Interviewer: How does a nanobody hold a largely helical surface where aromatic rings and small alanines lie beside both positive and negative charges? The target is a zf-TFIIB domain-containing protein from Thermoproteus.

Target sequence: MRPSPLWFETTYRCPSCGAPLVYIEKGGAAVLKCQACGGSVWTELREAGRFVVGGRLEWRRFMEFLYAAYAYRLAMKA

Starting nanobody: QVQLQESGGGLEQAGDSLRLSCAASGLTSGRYYDGWFRQAPGKEREFVAYIRSGGDITYYTNSVKGRFTISRDNAKNTVYLQMNSLKPEDTAVYYCARVVLDIGGGSISGSVYWGQGTQVTVSS

Backbone model:
């Protein structure tokens, strides 16, 4: 079963600037990006398979995974 | 407020194993991730592995997959990095870190807390 969204605004806030993060699917990548400050993180879209339960992607857990990566990446740059 | 303290670093030979520990003091309720990062001389700090607080989700950088294992002991509030088949390229200061997710008013933000680091040196 194939997910539909190419992008959407998440409920996660950028740790640097407080703006909402956007989720984007592009070229086999899943990207979490802040459009205000330009920070981003990405992983291969097939990594989302680790969060599939009962044939459905648990979006909250996948977003938490990406957000943790985003937050760590920003903290390492500081 | 959480404080993190790494231990277990040392001098090893290539091919050896070493286990790092990260003891967390202070209570963290809700959702968080613990991670290991490393910084080699002359390089930027890089991601190694992280684990969700429930222990059910792990993620590793490619260069350590199959050699390193992250785990946690919730009773001791401690996260571990088991490092097998050590290589000289693994030489670095290893840091643990915790991202604490803060859920408020329909949005989620996070705070990152770092440990002090422990030196791992691998000679050939």
């Amino acid at each position: 079963m194939r997910p539909s969204p190419l992008w959407f605004e998440t409920t996660y806030r950028c740790p640097s600037c407080g703006a909402p993060l956007v989720y984007i699917e592009k070229g086999g990548a899943a990207v979490l990006k802040c459009q205000a400050c330009g920070g981003s993180v990405w992983t291969e879209l097939r990594e989302a398979g680790r969060f599939v339960v009962g044939g459905r992607l648990e979006w909250r857990r996948f977003m938490e995974f990406l957000y943790a990566a985003y937050a760590y990446r920003l903290a390492m740059k500081a | 407020q959480v404080q993190l303290q790494e231990s277990g670093g040392g001098l090893e030979q290539a091919g050896d194993s070493l286990r790092l520990s990260c003891a967390a003091s202070g209570l963290t309720s809700g959702r968080y991730y613990d991670g290991w990062f490393r910084q080699a001389p002359g390089k930027e700090r890089e991601f190694v592995a992280y684990i969700r607080s429930g222990g059910d989700i792990t993620y590793y950088t490619n260069s350590v997959k199959g050699r390193f294992t992250i785990s946690r002991d919730n009773a001791k509030n401690t996260v571990y990095l088991q490092m097998n088949s050590l290589k000289p390229e693994d030489t670095a200061v290893y840091y643990c870190a915790r991202v604490v997710l803060d859920i408020g008013g329909g949005s989620i933000s996070g705070s990152v807390y770092w440990g002090q680091g422990t030196q791992v040196t691998v000679s050939s």

Designer: It has to fit the nonpolar patches while accommodating the charges. Every structure and outcome here is computed rather than measured. Numbering is sequential along each chain, and each mutant is compared with the reference, the best design so far.

Interviewer: Take I57F, in the binder's CDR2. What is the predicted change in binding?

Designer: None. Isoleucine rests against target F51, and phenylalanine does the same, so either hydrophobe seems to serve. The reference keeps I57.

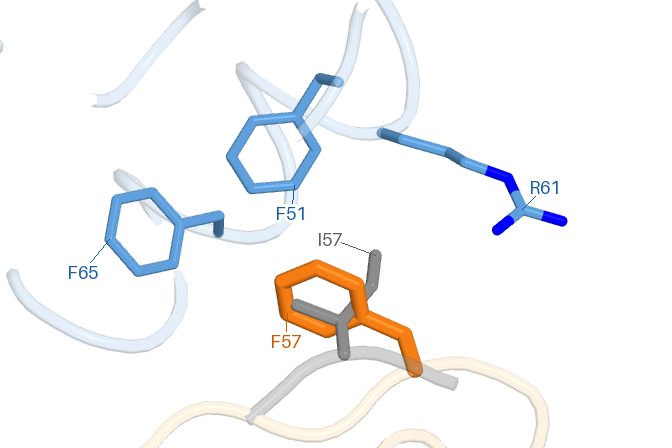
Close-up of I57F with target F51, R61 and F65, showing the old side chain in gray, the new in orange and target residues in blue. Dashes in these pictures mark polar contacts in a single prediction; the discussion ignores those that don't recur across predictions.

Interviewer: Is predicted binding diminished by A97L, in CDR3?

Designer: Yes, greatly. Binder A97 lies against target Y72 and hydrogen-bonds to it through the backbone. Leucine yields no reliable complex, perhaps for lack of room.

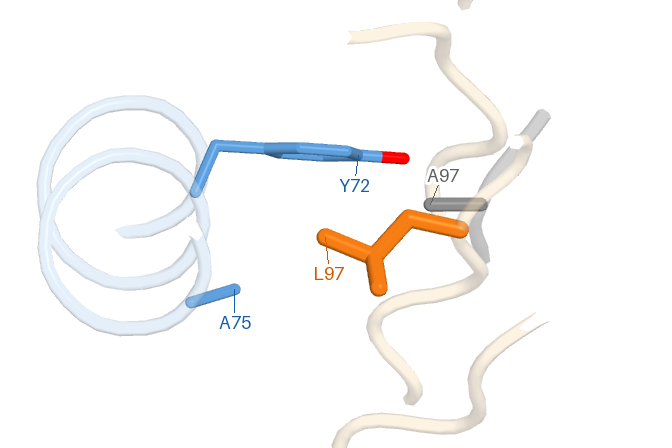
A97L with target Y72 and A75.

Interviewer: Does V99N, also in CDR3, come out stronger or weaker?

Designer: Much weaker, with no dependable pose predicted. Valine covers target A71 and Y72, a nonpolar patch that probably cannot satisfy an amide's hydrogen-bonding needs.

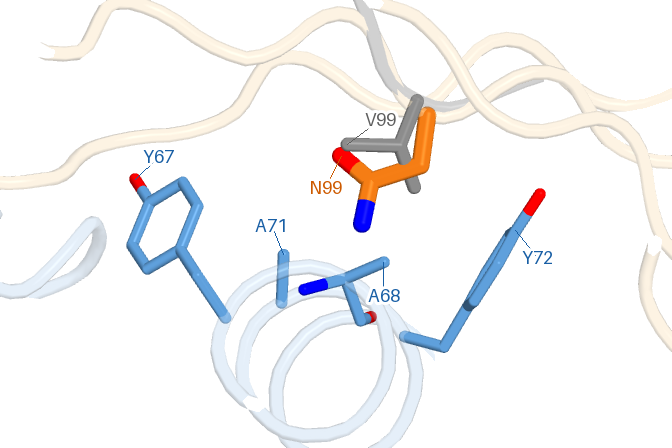
V99N laid onto the earlier design's pose, with target Y67, A68, A71 and Y72.

Interviewer: Would A97Y strengthen the modelled grip?

Designer: No, it weakens it sharply, leaving the pose uncertain. A ring offers stacking in principle, but alanine already touches target Y72, so the extra bulk probably cannot fit.

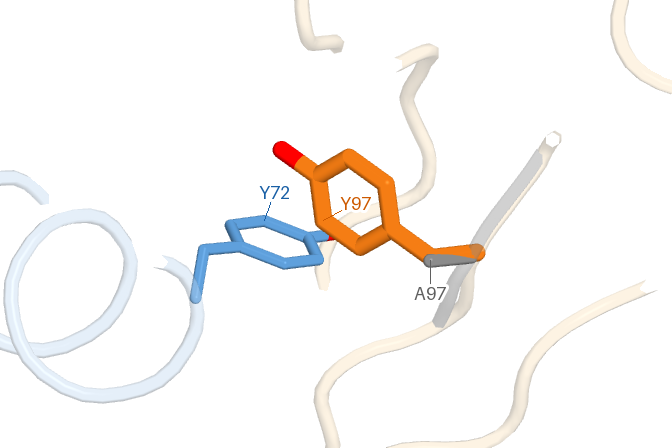
A97Y laid onto the earlier design's pose, with target Y72.

Interviewer: Sum up the predicted effect of R52N, in CDR2.

Designer: Improvement, and a large one. Arginine forms a salt bridge with target E64 but sits close to the positive target R61. Neutral asparagine only grazes R61, and relief from repulsion plausibly outweighs the lost bridge. Binder Y33 and I57 also gain contact with target F65. This mutant becomes the reference.

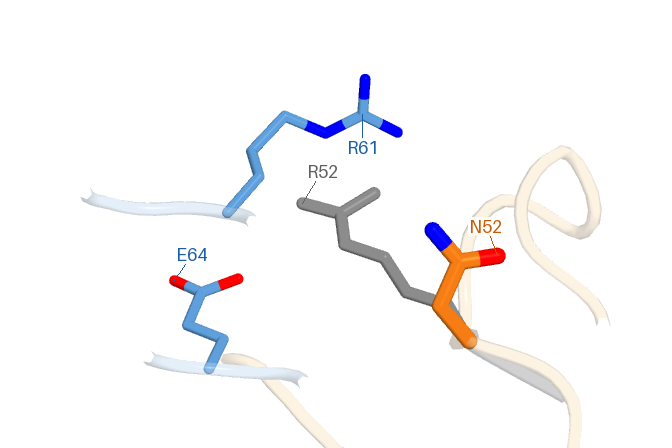
R52N with target R61 and E64.

Interviewer: Does V112T, in CDR3, diminish predicted binding?

Designer: Yes, severely, and no convincing complex emerges. Valine sits against target Y72 and A75. Threonine has nearly the same shape, so the likely cost is a hydroxyl on a nonpolar surface.

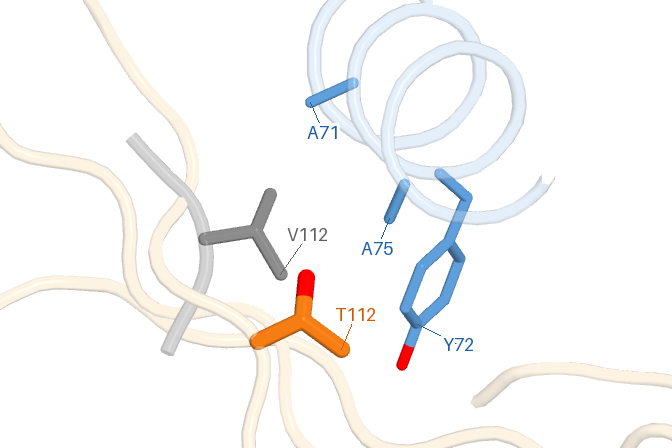
V112T with target A71, Y72 and A75.

Interviewer: Stronger or weaker for G35D, in CDR1?

Designer: Far weaker in the prediction, without a trustworthy pose. The glycine backbone hydrogen-bonds to target Y72. Aspartate probably forces both bulk and charge into that close approach.

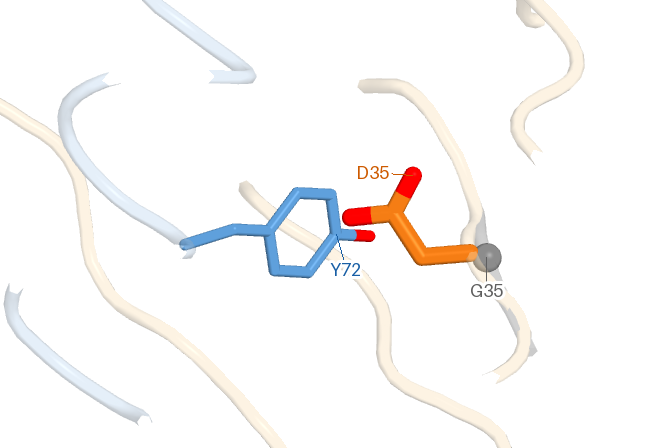
G35D laid onto the earlier design's pose, with target Y72.

Interviewer: Would Y59E, in CDR2, tighten the predicted hold?

Designer: No, it loosens it. Tyrosine leans on target E47 and F65. Glutamate gains a salt bridge with target R50, but gives up that packing and brings its negative charge near E47, apparently a poor trade.

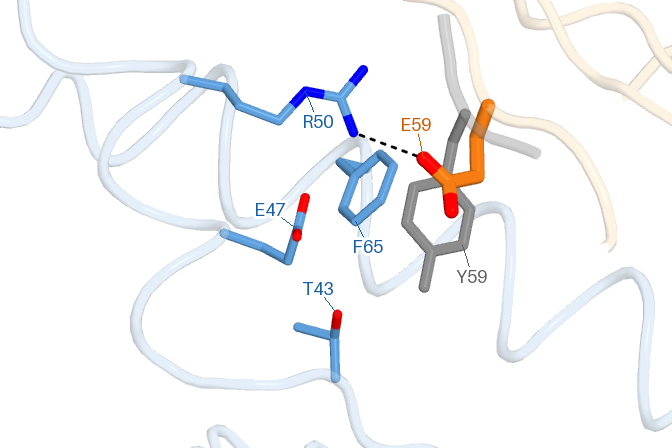
Y59E with target T43, E47, R50 and F65.

Interviewer: What is the predicted verdict on L101N, in CDR3?

Designer: Decline, and a steep one. Leucine nestles among target E64, Y67 and A68, whereas asparagine gives no reliable docking. A shorter, polar group presumably cannot replace that hydrophobic contact.

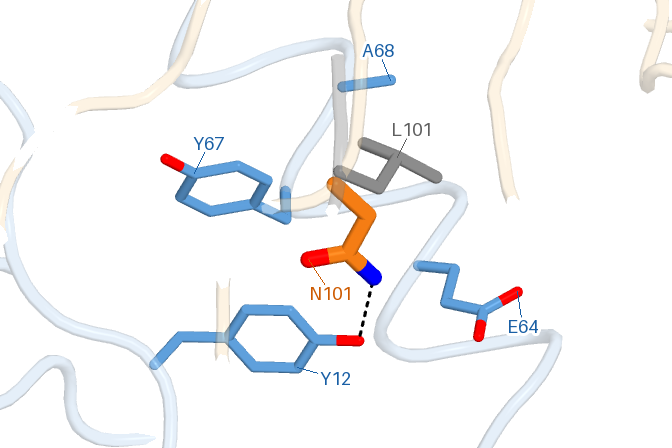
L101N with target Y12, E64, Y67 and A68.

Interviewer: Is modelled binding diminished by V99F?

Designer: Yes, heavily, with no credible pose. In this reference, valine meets target A68 and Y72, with a backbone hydrogen bond to Y72. Taken with the asparagine result, this suggests that the position needs compactness as well as hydrophobicity.

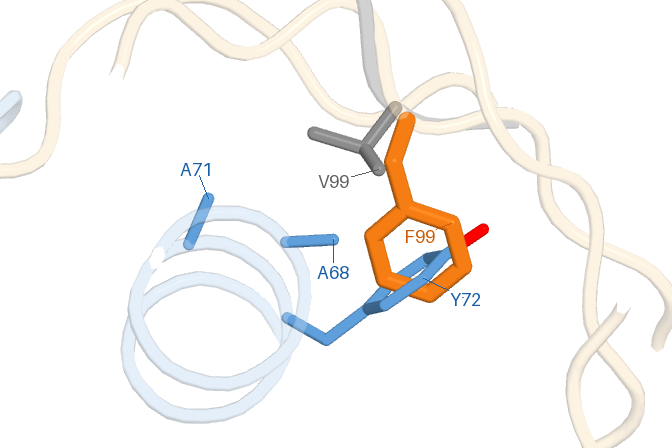
V99F laid onto the earlier design's pose, with target A68, A71 and Y72.

Interviewer: And Y33S, in CDR1: stronger or weaker?

Designer: Stronger, by prediction. Tyrosine contacts target E64, F65 and A68 and makes a backbone hydrogen bond to Y72, while serine merely brushes A68 and Y72. Binder G35 loses its hydrogen bond too, but binder R31, L101 and S107 gain contact with target R60, Y12 and R13, respectively. Removing the ring may let the loops settle better, though the local contacts don't explain the gain. The reference now carries Y33S/R52N.

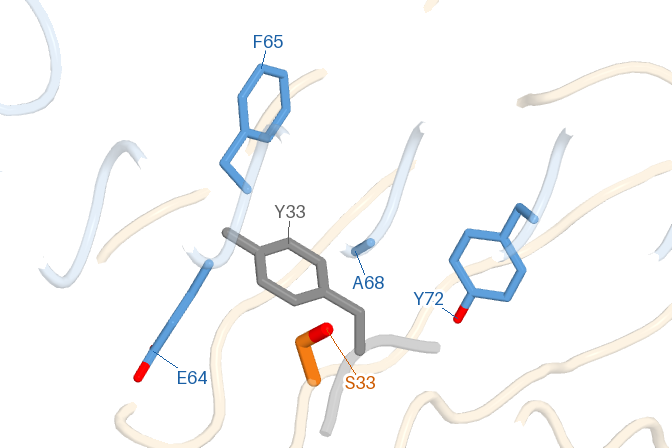
Y33S with target E64, F65, A68 and Y72.

Interviewer: Would S109G, in CDR3, strengthen the computed grip?

Designer: No, it stays roughly where it was. Serine skims target Y67, and glycine skims Y67 and R13. Target R13 gains a salt bridge with binder D102 and trades packing for hydrogen bonds with binder S107, without net benefit. S109 stays.

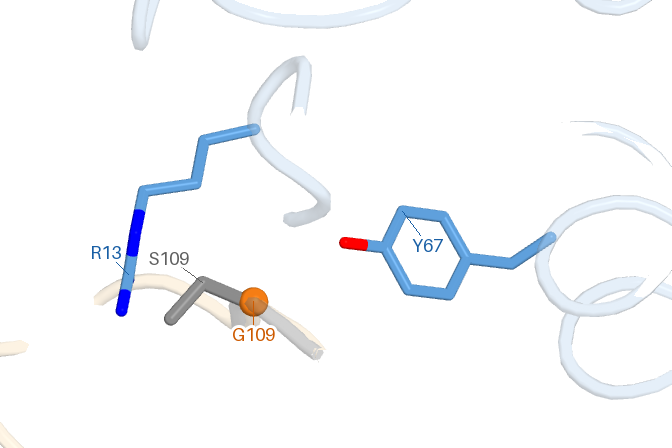
S109G with target R13 and Y67.

Interviewer: Briefly, what is predicted for L101W?

Designer: A large decline. Tryptophan keeps leucine's contacts with target Y12, E64 and Y67 and adds A68, while binder K65 comes near the like-charged target R50. The ring may fit awkwardly, but these contacts hardly explain so large a drop.

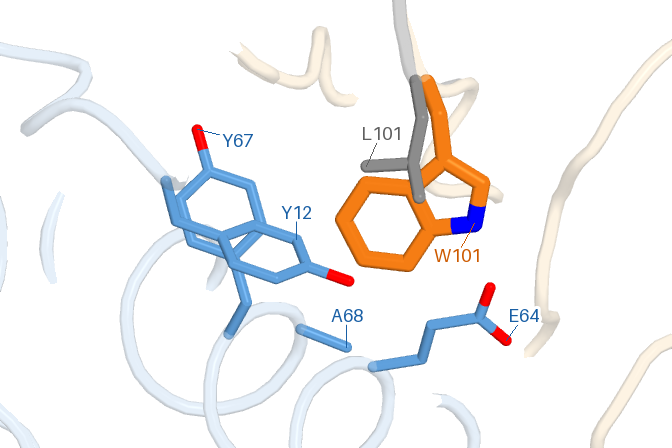
L101W with target Y12, E64, Y67 and A68.

Interviewer: Does A97T diminish predicted binding?

Designer: Yes, though it retains a pose. Threonine still touches target Y72, and a side-chain hydrogen bond replaces alanine's backbone one. Binder T58 loses its hydrogen bond to target R50, which binder K65 approaches. Even modest enlargement here seems to disturb the fit.

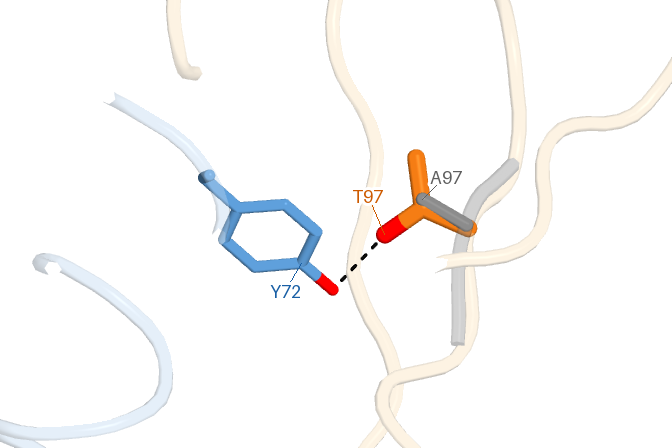
A97T with target Y72.

Interviewer: Is V112L stronger or weaker?

Designer: Weaker, as modelled. Valine spans target A71, Y72 and A75, but leucine keeps only Y72. Binder A97 loses its hydrogen bond to Y72, and binder W114 its contact with target M76. Shape appears to matter along with hydrophobicity.

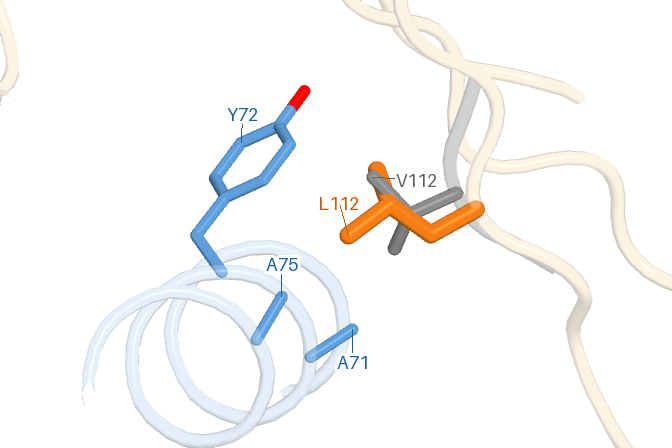
V112L with target A71, Y72 and A75.

Interviewer: Would R98A, in CDR3, firm up the predicted grip?

Designer: No, it weakens it. Both residues scarcely reach target Y72, so direct contact offers no explanation. Binder R31 loses packing against target R60 and E64, suggesting that R98 may help position the loops.

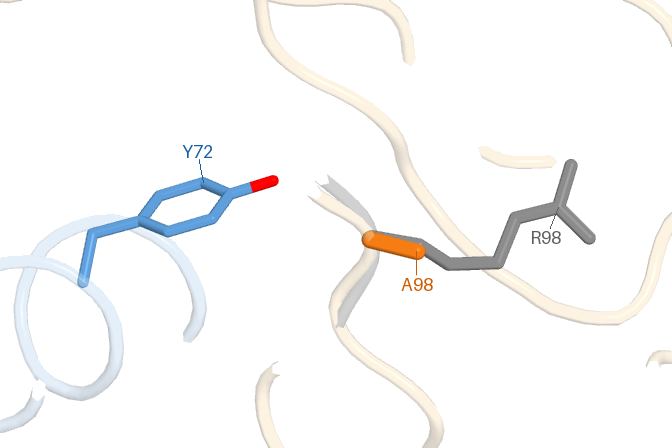
R98A with target Y72.

Interviewer: What is the predicted change with S107G, in CDR3?

Designer: None. Serine rests on target R13, while glycine only grazes T11 and R13. A new backbone hydrogen bond from binder G106 to R13 may compensate. The reference keeps S107.

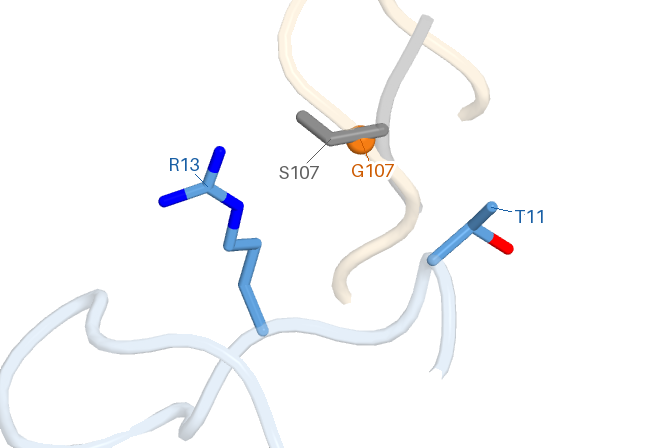
S107G with target T11 and R13.

Interviewer: Which design is best overall?

Designer: Y33S/R52N, which has a confidently modelled interface and is predicted to bind far better than the start.

Final nanobody: QVQLQESGGGLEQAGDSLRLSCAASGLTSGRYSDGWFRQAPGKEREFVAYINSGGDITYYTNSVKGRFTISRDNAKNTVYLQMNSLKPEDTAVYYCARVVLDIGGGSISGSVYWGQGTQVTVSS

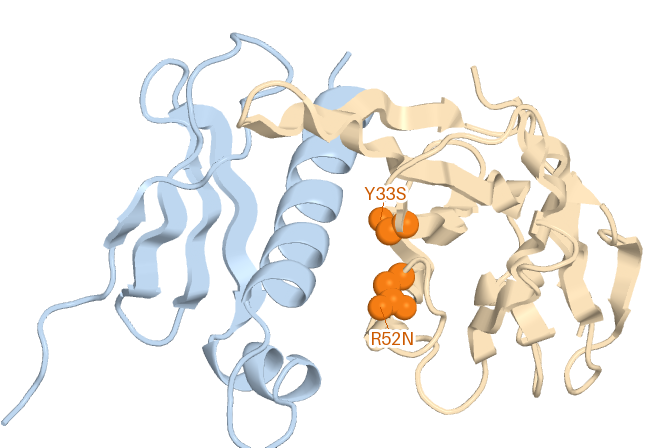
The whole final complex, with the target pale blue, the binder pale orange and side chains that differ from the start as orange spheres.

Interviewer: What does this target want from a binder?

Designer: The predictions favor a close, nonpolar fit around target Y72 and its neighbors Y67, A68, A71 and A75. On the binder, that means tiny residues at 35 and 97, valines at 99 and 112, and leucine at 101. Framework F37, R45 and W114 cover target M76, and the backbone of binder I108 pairs with target T11 and R13, although those positions go untested.

In CDR2, they favor a hydrophobe at 57 for target F51, tyrosine at 59 for target F65, and neutral asparagine at 52 near target R61. Elsewhere on the binder, they prefer serine to tyrosine at 33, retain R98, and tolerate glycine at 107 or 109. They argue against extra bulk or polarity in the central patch, and against salt bridges that come with a like charge next door.